# Mutational analysis of a nanobody designed against a YjbQ family protein

Target, a YjbQ family protein from Lachnoclostridium: MFVQKTVIYQEGNGFDITGEIVRAVKESGIKEGLCCVTALSEHTGIVCVPEKRQEILADIWEDLERILPPRTNYKDSSDPARCAGRSKAALTESSKDFIIHEGEVRTWGNVYLLHFSQEEEGRYAITCCG

Starting nanobody, numbered sequentially along the chain: QVQLQESGGGLVQAGDSLRLSCTTSGSTFSIYYLGWFRQAPGEEREFGASIYSNGRTYYADSVKGRFTISRDNAKNTVYLQMNSLKAEDTAVYYCAALVRRRGPFGRYTFYWGQGTQVTVSS

Predicted starting complex, target first:
Amino acid sequence: MFVQKTVIYQEGNGFDITGEIVRAVKESGIKEGLCCVTALSEHTGIVCVPEKRQEILADIWEDLERILPPRTNYKDSSDPARCAGRSKAALTESSKDFIIHEGEVRTWGNVYLLHFSQEEEGRYAITCCG
Amino acid sequence: QVQLQESGGGLVQAGDSLRLSCTTSGSTFSIYYLGWFRQAPGEEREFGASIYSNGRTYYADSVKGRFTISRDNAKNTVYLQMNSLKAEDTAVYYCAALVRRRGPFGRYTFYWGQGTQVTVSS
């Protein structure tokens, strides 16, 4: 089964996709396998945080912003904001695999899609294989 | 909110010099750098020069040695001195400020001027 969803971010906030993952696994009918979440945009990252721990996500965001500002000495000198966003996506995950066991997916917390470009829409895919 | 106003653009001959000015106003705390970007017709906007709050400067390779960025903090003004101008320097030049917004999910944000046209004829 292949499911592709398009997500649009206005402020680069995190987008909780845990519910979409669980739903896709249930609808797949797969009992044993993998659920793969893939960022389809170069300025999109995937992070997992413990359930109900939004402050951890805020800390991750702050750390990325502090270490990867849109500085003007990137080798690609065309657009500092895009360069910083690309690097943030590269330092987070572009895909994440979750085990399907007995028809259930285990995400060990909340799965967030972070979008590091306010001028471009973010896209991701959920793919279940068994 | 940061407002930026450019001035000094115009029509010049190849080989000439021109100085652009950009005055900043508004809430200017947390400005990380000020800079000049340019956009030629049909092209994407590209970086030209920047000056950081600590005085460090950076230049795109296409302008290194010909352009100099400087600022006057008392006048809240940043300057771009453009020497040895070439036809390929023809563009709209935008002043920009990069500002760190405070808050739990603060983001670096660009503020842009309206642009000033520079045209270099051969």

All structures and effects on binding were computed, and none has been tested experimentally.

## Round 1: Y33R/S50N/F105Y

Binder Y33 and S50 touched target T72, Y33 also hydrogen-bonded to the target P70 backbone, and F105 lay against target L57, A58 and W61. The mutations likely made the nanobody a looser binder than the starting design, which was kept. No reliable binding pose emerged to explain why.

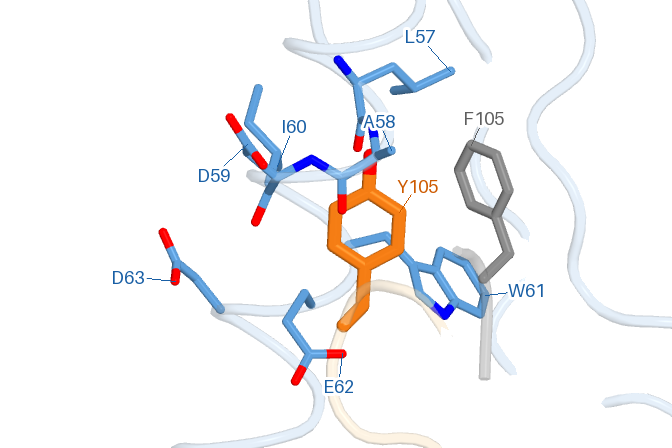
F105Y overlaid on the earlier pose near target L57, A58 and W61, with the old side chain gray, the new one orange and target residues blue. Each close-up shows one of several predicted models, with close polar atoms joined by dashes; the discussion ignores those that don't recur across predictions.

## Round 2: S50E/R100H/F105R

Binder S50 hydrogen-bonded to target T72, R100 formed a salt bridge with target E62, and F105 covered the patch around target W61. The combination was predicted to weaken binding and was dropped. The variant could not be placed with confidence, although a charge facing that nonpolar patch may have been costly.

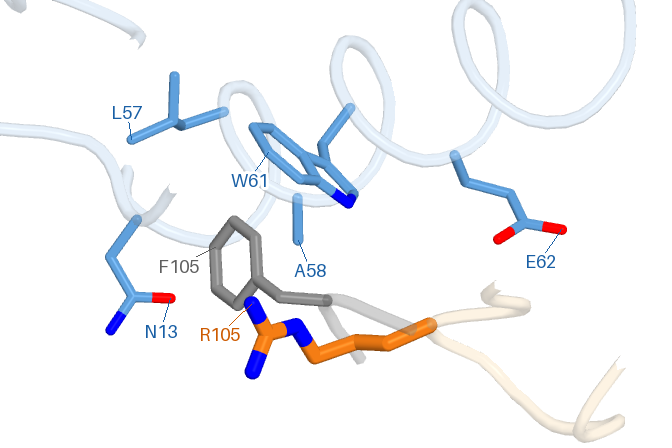
F105R overlaid on the earlier pose near target L57, A58 and W61.

## Round 3: P104N/R107K/F110I

In CDR3, P104 grazed target A58, R107 contacted target W61, Q118 and the H115 backbone, and F110 touched target A81. In this binder, the mutations reduced predicted binding and were discarded. The pose was too uncertain to identify a cause.

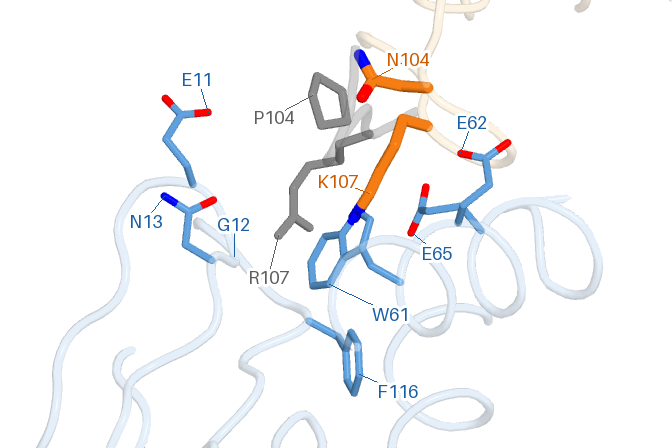
P104N/R107K overlaid on the earlier pose near target N13, W61 and E62.

## Round 4: Y58V/F110K

Y58 in CDR2 rested against target N73, and F110 in CDR3 against target A81. Predicted binding under Y58V/F110K was improved, and the variant became the current lead. V58 contacted target T72 and P80, K110 formed salt bridges with target D79 and E119, and binder Y33 switched its hydrogen bond to target D79. Lysine plausibly suited these acidic neighbors better than phenylalanine, although neither mutation was tested alone.

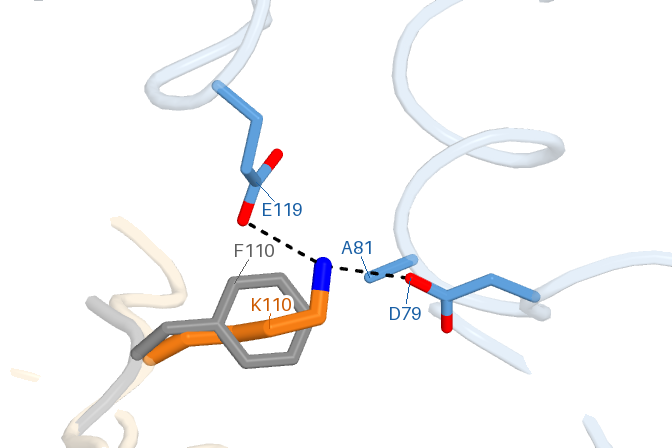
F110K near target D79, A81 and E119, with the old binder overlaid on the new pose.

## Round 5: Y32Q/F105M

Y32 in CDR1 touched target P70, and F105 in CDR3 lay on the target helix at L57, A58 and W61. The modeled effect was a probable improvement, and both mutations were carried forward. Both new residues kept these contacts, while M105 added packing and a backbone hydrogen bond with target N13. Flexible methionine may have let the loop settle while still covering the nonpolar patch.

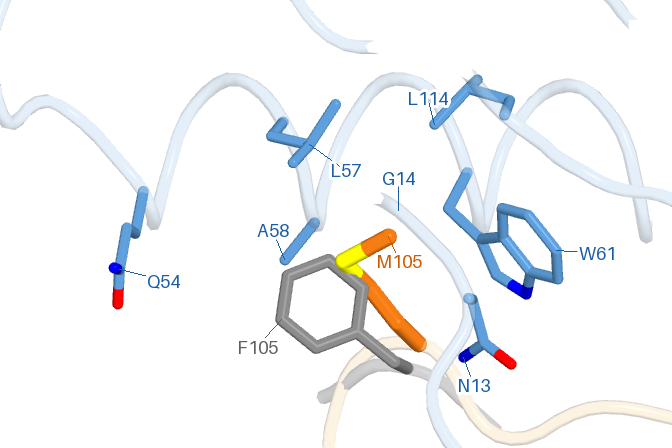
F105M near target N13, L57, A58 and W61.

## Round 6: Y52F/Y59S/R100Y

In CDR2, Y52 touched target T72 and hydrogen-bonded to the P70 backbone, while Y59 grazed target S77. Binder R100 paired with target E62 and touched E65. The mutations likely produced a tighter binder, which became the current lead. F52 lay against target P70, R71, T72 and P80, whereas S59 and Y100 made only marginal contacts. Broader packing by the less polar ring may have outweighed the lost polar interactions.

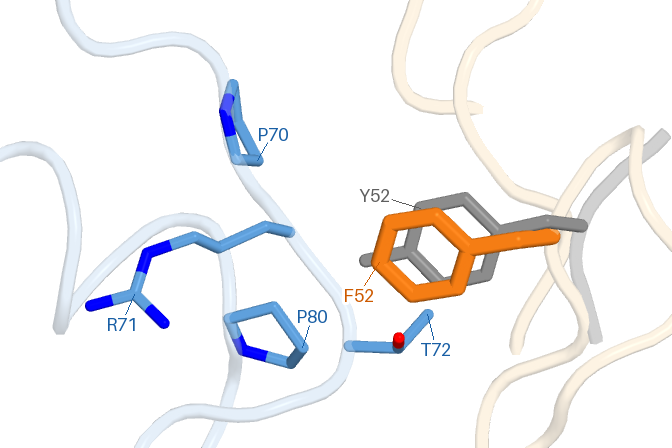
Y52F near target P70, R71, T72 and P80.

## Round 7: R101Q/R107I

In CDR3, R101 had no persistent target contact, while R107 hydrogen-bonded to target N13 and touched W61. The pair was predicted to weaken binding greatly and was dropped. I107 touched target N13 and Q118, Q101 stayed unengaged, and binder Q32 and Y33 lost hydrogen bonds to target P70 and D79. These changes did not reveal which mutation was responsible.

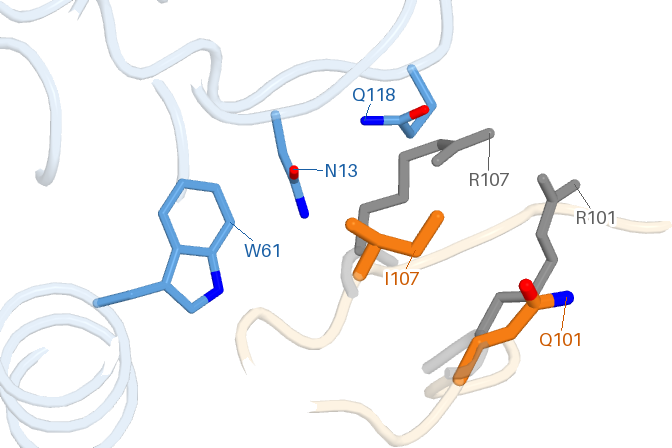
R101Q/R107I near target N13, W61 and Q118, with the old binder overlaid on the new pose.

## Round 8: R56Y/Y108M

R56 in CDR2 touched target T72, and Y108 in CDR3 spanned target E65, P69 and P70. In this binder, the mutations reduced predicted binding and were not kept. Y56 still touched T72, but M108 reached neither proline, suggesting that an aromatic ring covered this surface better.

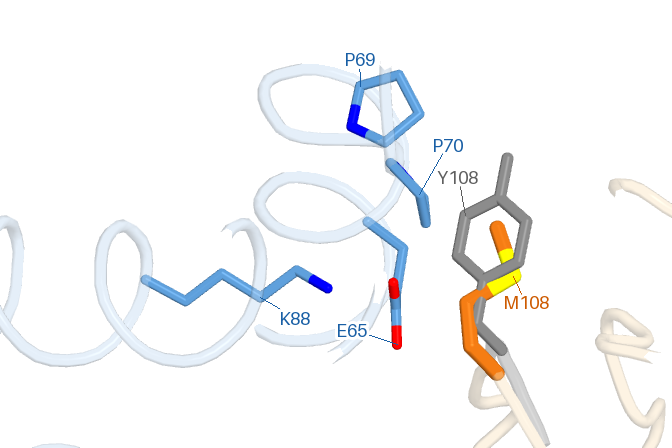
Y108M near target E65, P69 and P70.

## Round 9: S30G/R56G/R107I

S30 in CDR1 made no lasting contact, binder R56 touched target T72, and R107 engaged target N13 and W61. Computed binding under these mutations was improved, giving a new current lead. The glycines made little or no contact, I107 rested on target N13, and binder Y108 gained a hydrogen bond to target E65. Because round 7 shared both R107I and this bond, the contrast suggested that R101Q had been harmful or that the glycines helped, perhaps through loop geometry.

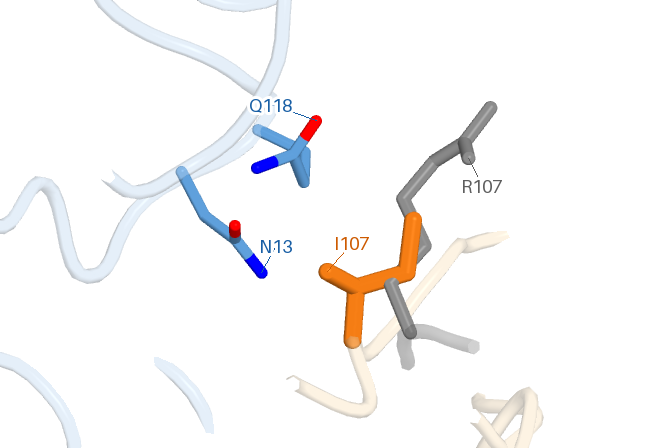
R107I near target N13 and Q118, with the old binder overlaid on the new pose.

## Round 10: T57N/Y108F/K110R

Binder T57 grazed target T72, Y108 hydrogen-bonded to target E65, and K110 bridged target D79 and E119. The prediction was a probable impairment, so the current lead stood. N57 remained peripheral and R110 kept both salt bridges. F108 retained its packing but lacked the hydroxyl to bond with E65, a plausible source of the loss.

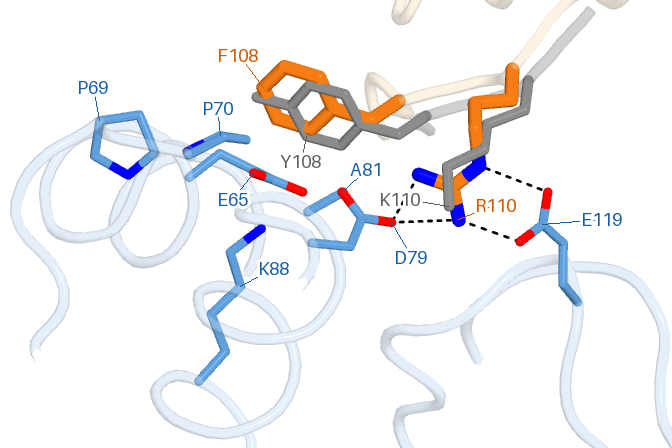
Y108F/K110R near target E65, P70, D79 and E119.

## Round 11: Y100A/Y108F

Both CDR3 tyrosines now lay against target E65, with Y108 also touching target P70. The mutations likely made the nanobody a much looser binder than the current lead and were rejected. A100 lost steady contact, and F108 packed without the hydrogen bond. Loosening the hold on E65 at both positions may have compounded the cost.

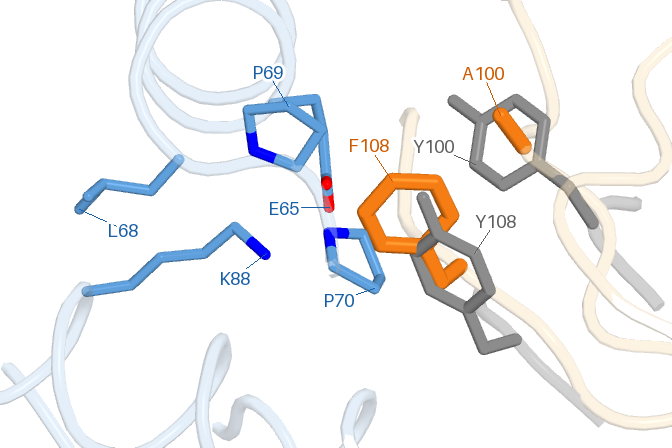
Y100A/Y108F near target E65, P69 and P70.

## Round 12: Y100F/Y108L

The same tyrosines beside target E65 were replaced with phenylalanine and leucine. This was predicted to weaken binding sharply, and the current lead was retained. Both residues kept their packing partners, but the hydrogen bond to E65 disappeared. Nonpolar contact alone seemed insufficient around this carboxylate.

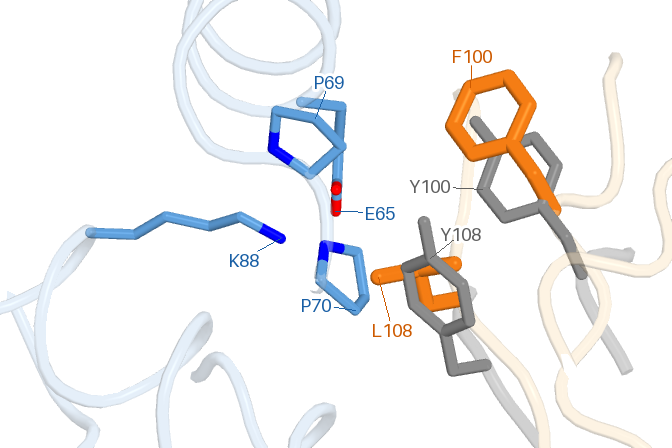
Y100F/Y108L near target E65, P69 and P70.

## Round 13: F52Y/V58Y/Y100E

Binder F52 and V58 both contacted target T72 and P80, and Y100 touched target E65. In this binder, the mutations greatly reduced predicted binding and were discarded. No dependable pose was obtained. Repulsion between binder E100 and target E65 was one possible cause, and the two restored tyrosines another.

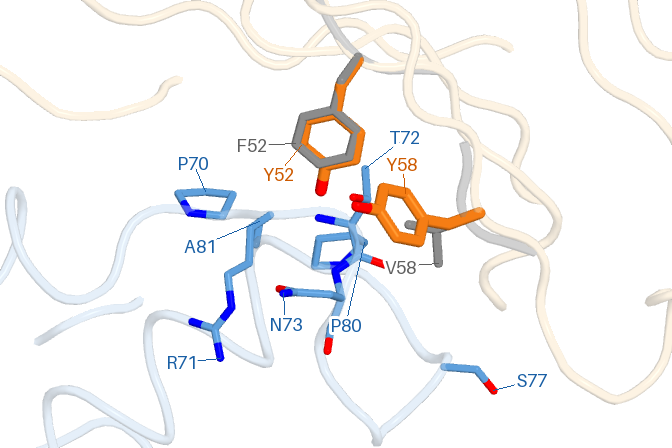
F52Y/V58Y overlaid on the earlier pose near target P70, T72 and P80.

## Round 14: Y100F/G106V/Y108F

Binder Y100 and Y108 contacted target E65, while G106 made a backbone hydrogen bond with target W61. Modeled binding under these mutations was impaired, leaving the current lead unchanged. Both phenylalanines still touched E65, but V106 traded its bond for contact with target E62, and binder M105 lost target N13 and L57. Branched valine may have distorted the loop, adding to the loss of the Y108 hydroxyl.

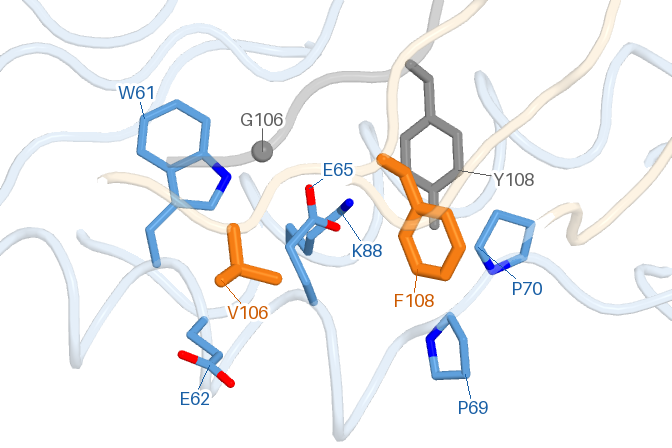
G106V/Y108F near target W61, E62, E65 and P70.

## Round 15: F52W/L98R

Binder F52 lay against target P70, R71, T72 and P80, and L98 in CDR3 touched target P70 and A81. A large impairment was probable in the model, and the pair was dropped. W52 lost R71, while R98 gained a salt bridge with target E65 but approached target K88. Like-charge repulsion, added bulk or both may have outweighed the new bridge.

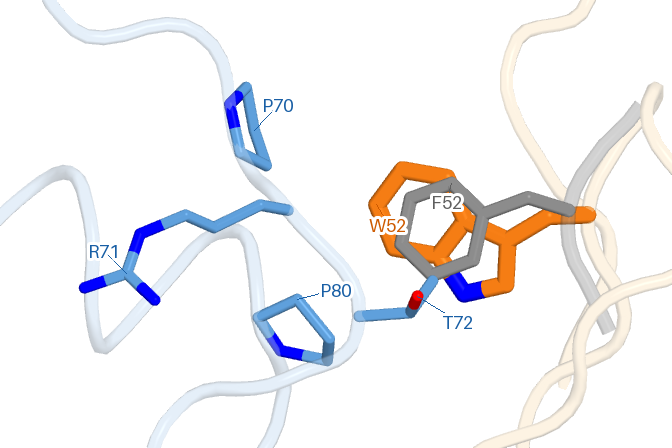
F52W near target P70, R71, T72 and P80.

## Round 16: S50K/F52L

In CDR2, S50 grazed target P80, and F52 sat between that proline and the target loop from P70 to T72. The mutations likely made a far looser binder and were not adopted. The pose was unresolved, so crowding by lysine and loss of the aromatic ring remained conjectures.

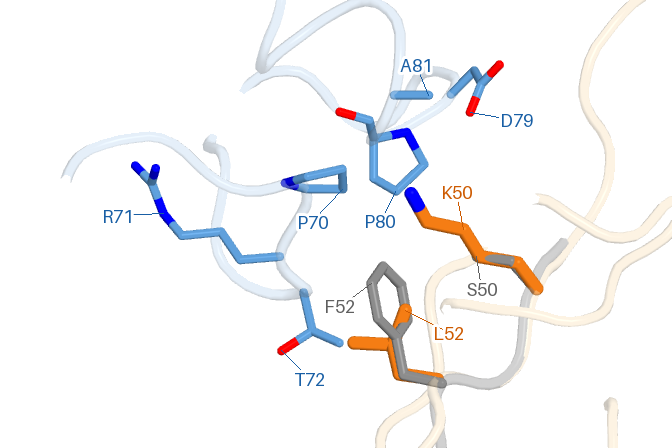
S50K/F52L overlaid on the earlier pose near target P70, T72, D79 and P80.

## Round 17: F52W/Y100K

Binder F52 contacted target P70, R71, T72 and P80, and Y100 touched target E65. The pair was predicted to weaken binding greatly and was rejected. W52 kept those partners and K100 formed a salt bridge with E65, but binder Y33, F37 and F47 all lost target D79. The larger indole may have displaced that face of the nanobody.

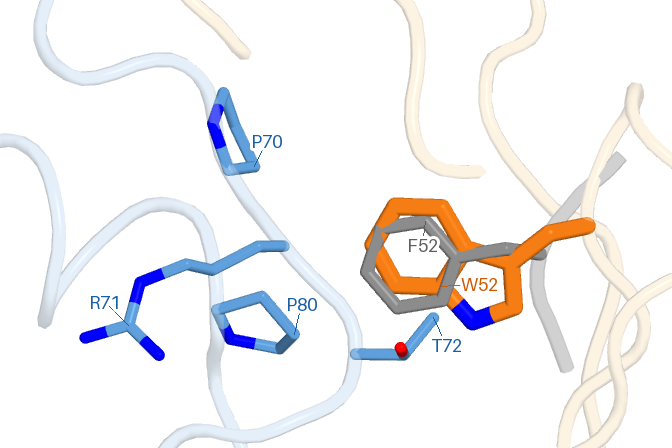
F52W beside target P70, R71, T72 and P80.

## Final design and target preferences

The best design came from round 9 and was predicted to bind far better than the start. It carried S30G/Y32Q/Y52F/R56G/Y58V/Y59S/R100Y/F105M/R107I/F110K.

Final sequence: QVQLQESGGGLVQAGDSLRLSCTTSGSTFGIQYLGWFRQAPGEEREFGASIFSNGGTVSADSVKGRFTISRDNAKNTVYLQMNSLKAEDTAVYYCAALVYRRGPMGIYTKYWGQGTQVTVSS

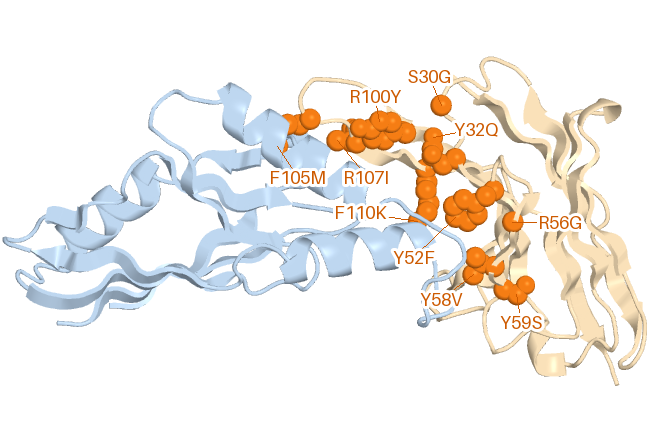
The final complex, with the target pale blue, the binder pale orange and side chains that differ from the start as orange spheres.

Because mutations were always combined, preferences at single positions were inferred. The predictions favored moderately sized nonpolar side chains around target P70, T72, P80 and A81, supplied by binder F52, V58 and L98. On the target helix at L57 and W61, they favored flexible, nonpolar M105 next to G106, with binder M105 and I107 also reaching target N13. The acidic sites differed in their needs. Target D79 and E119 suited a positive charge at binder position 110, with binder Y33, F37 and F47 also holding D79, whereas target E65 suited packing by binder Y100 and a hydrogen bond from Y108.

The predictions disfavored combinations that replaced binder Y108 or Y100, exchanged F52 for tryptophan, leucine or tyrosine, enlarged S50 or G106, or put arginine at position 98 or 105. A new salt bridge to target E65 was not enough to improve predicted binding when established contacts were lost alongside it.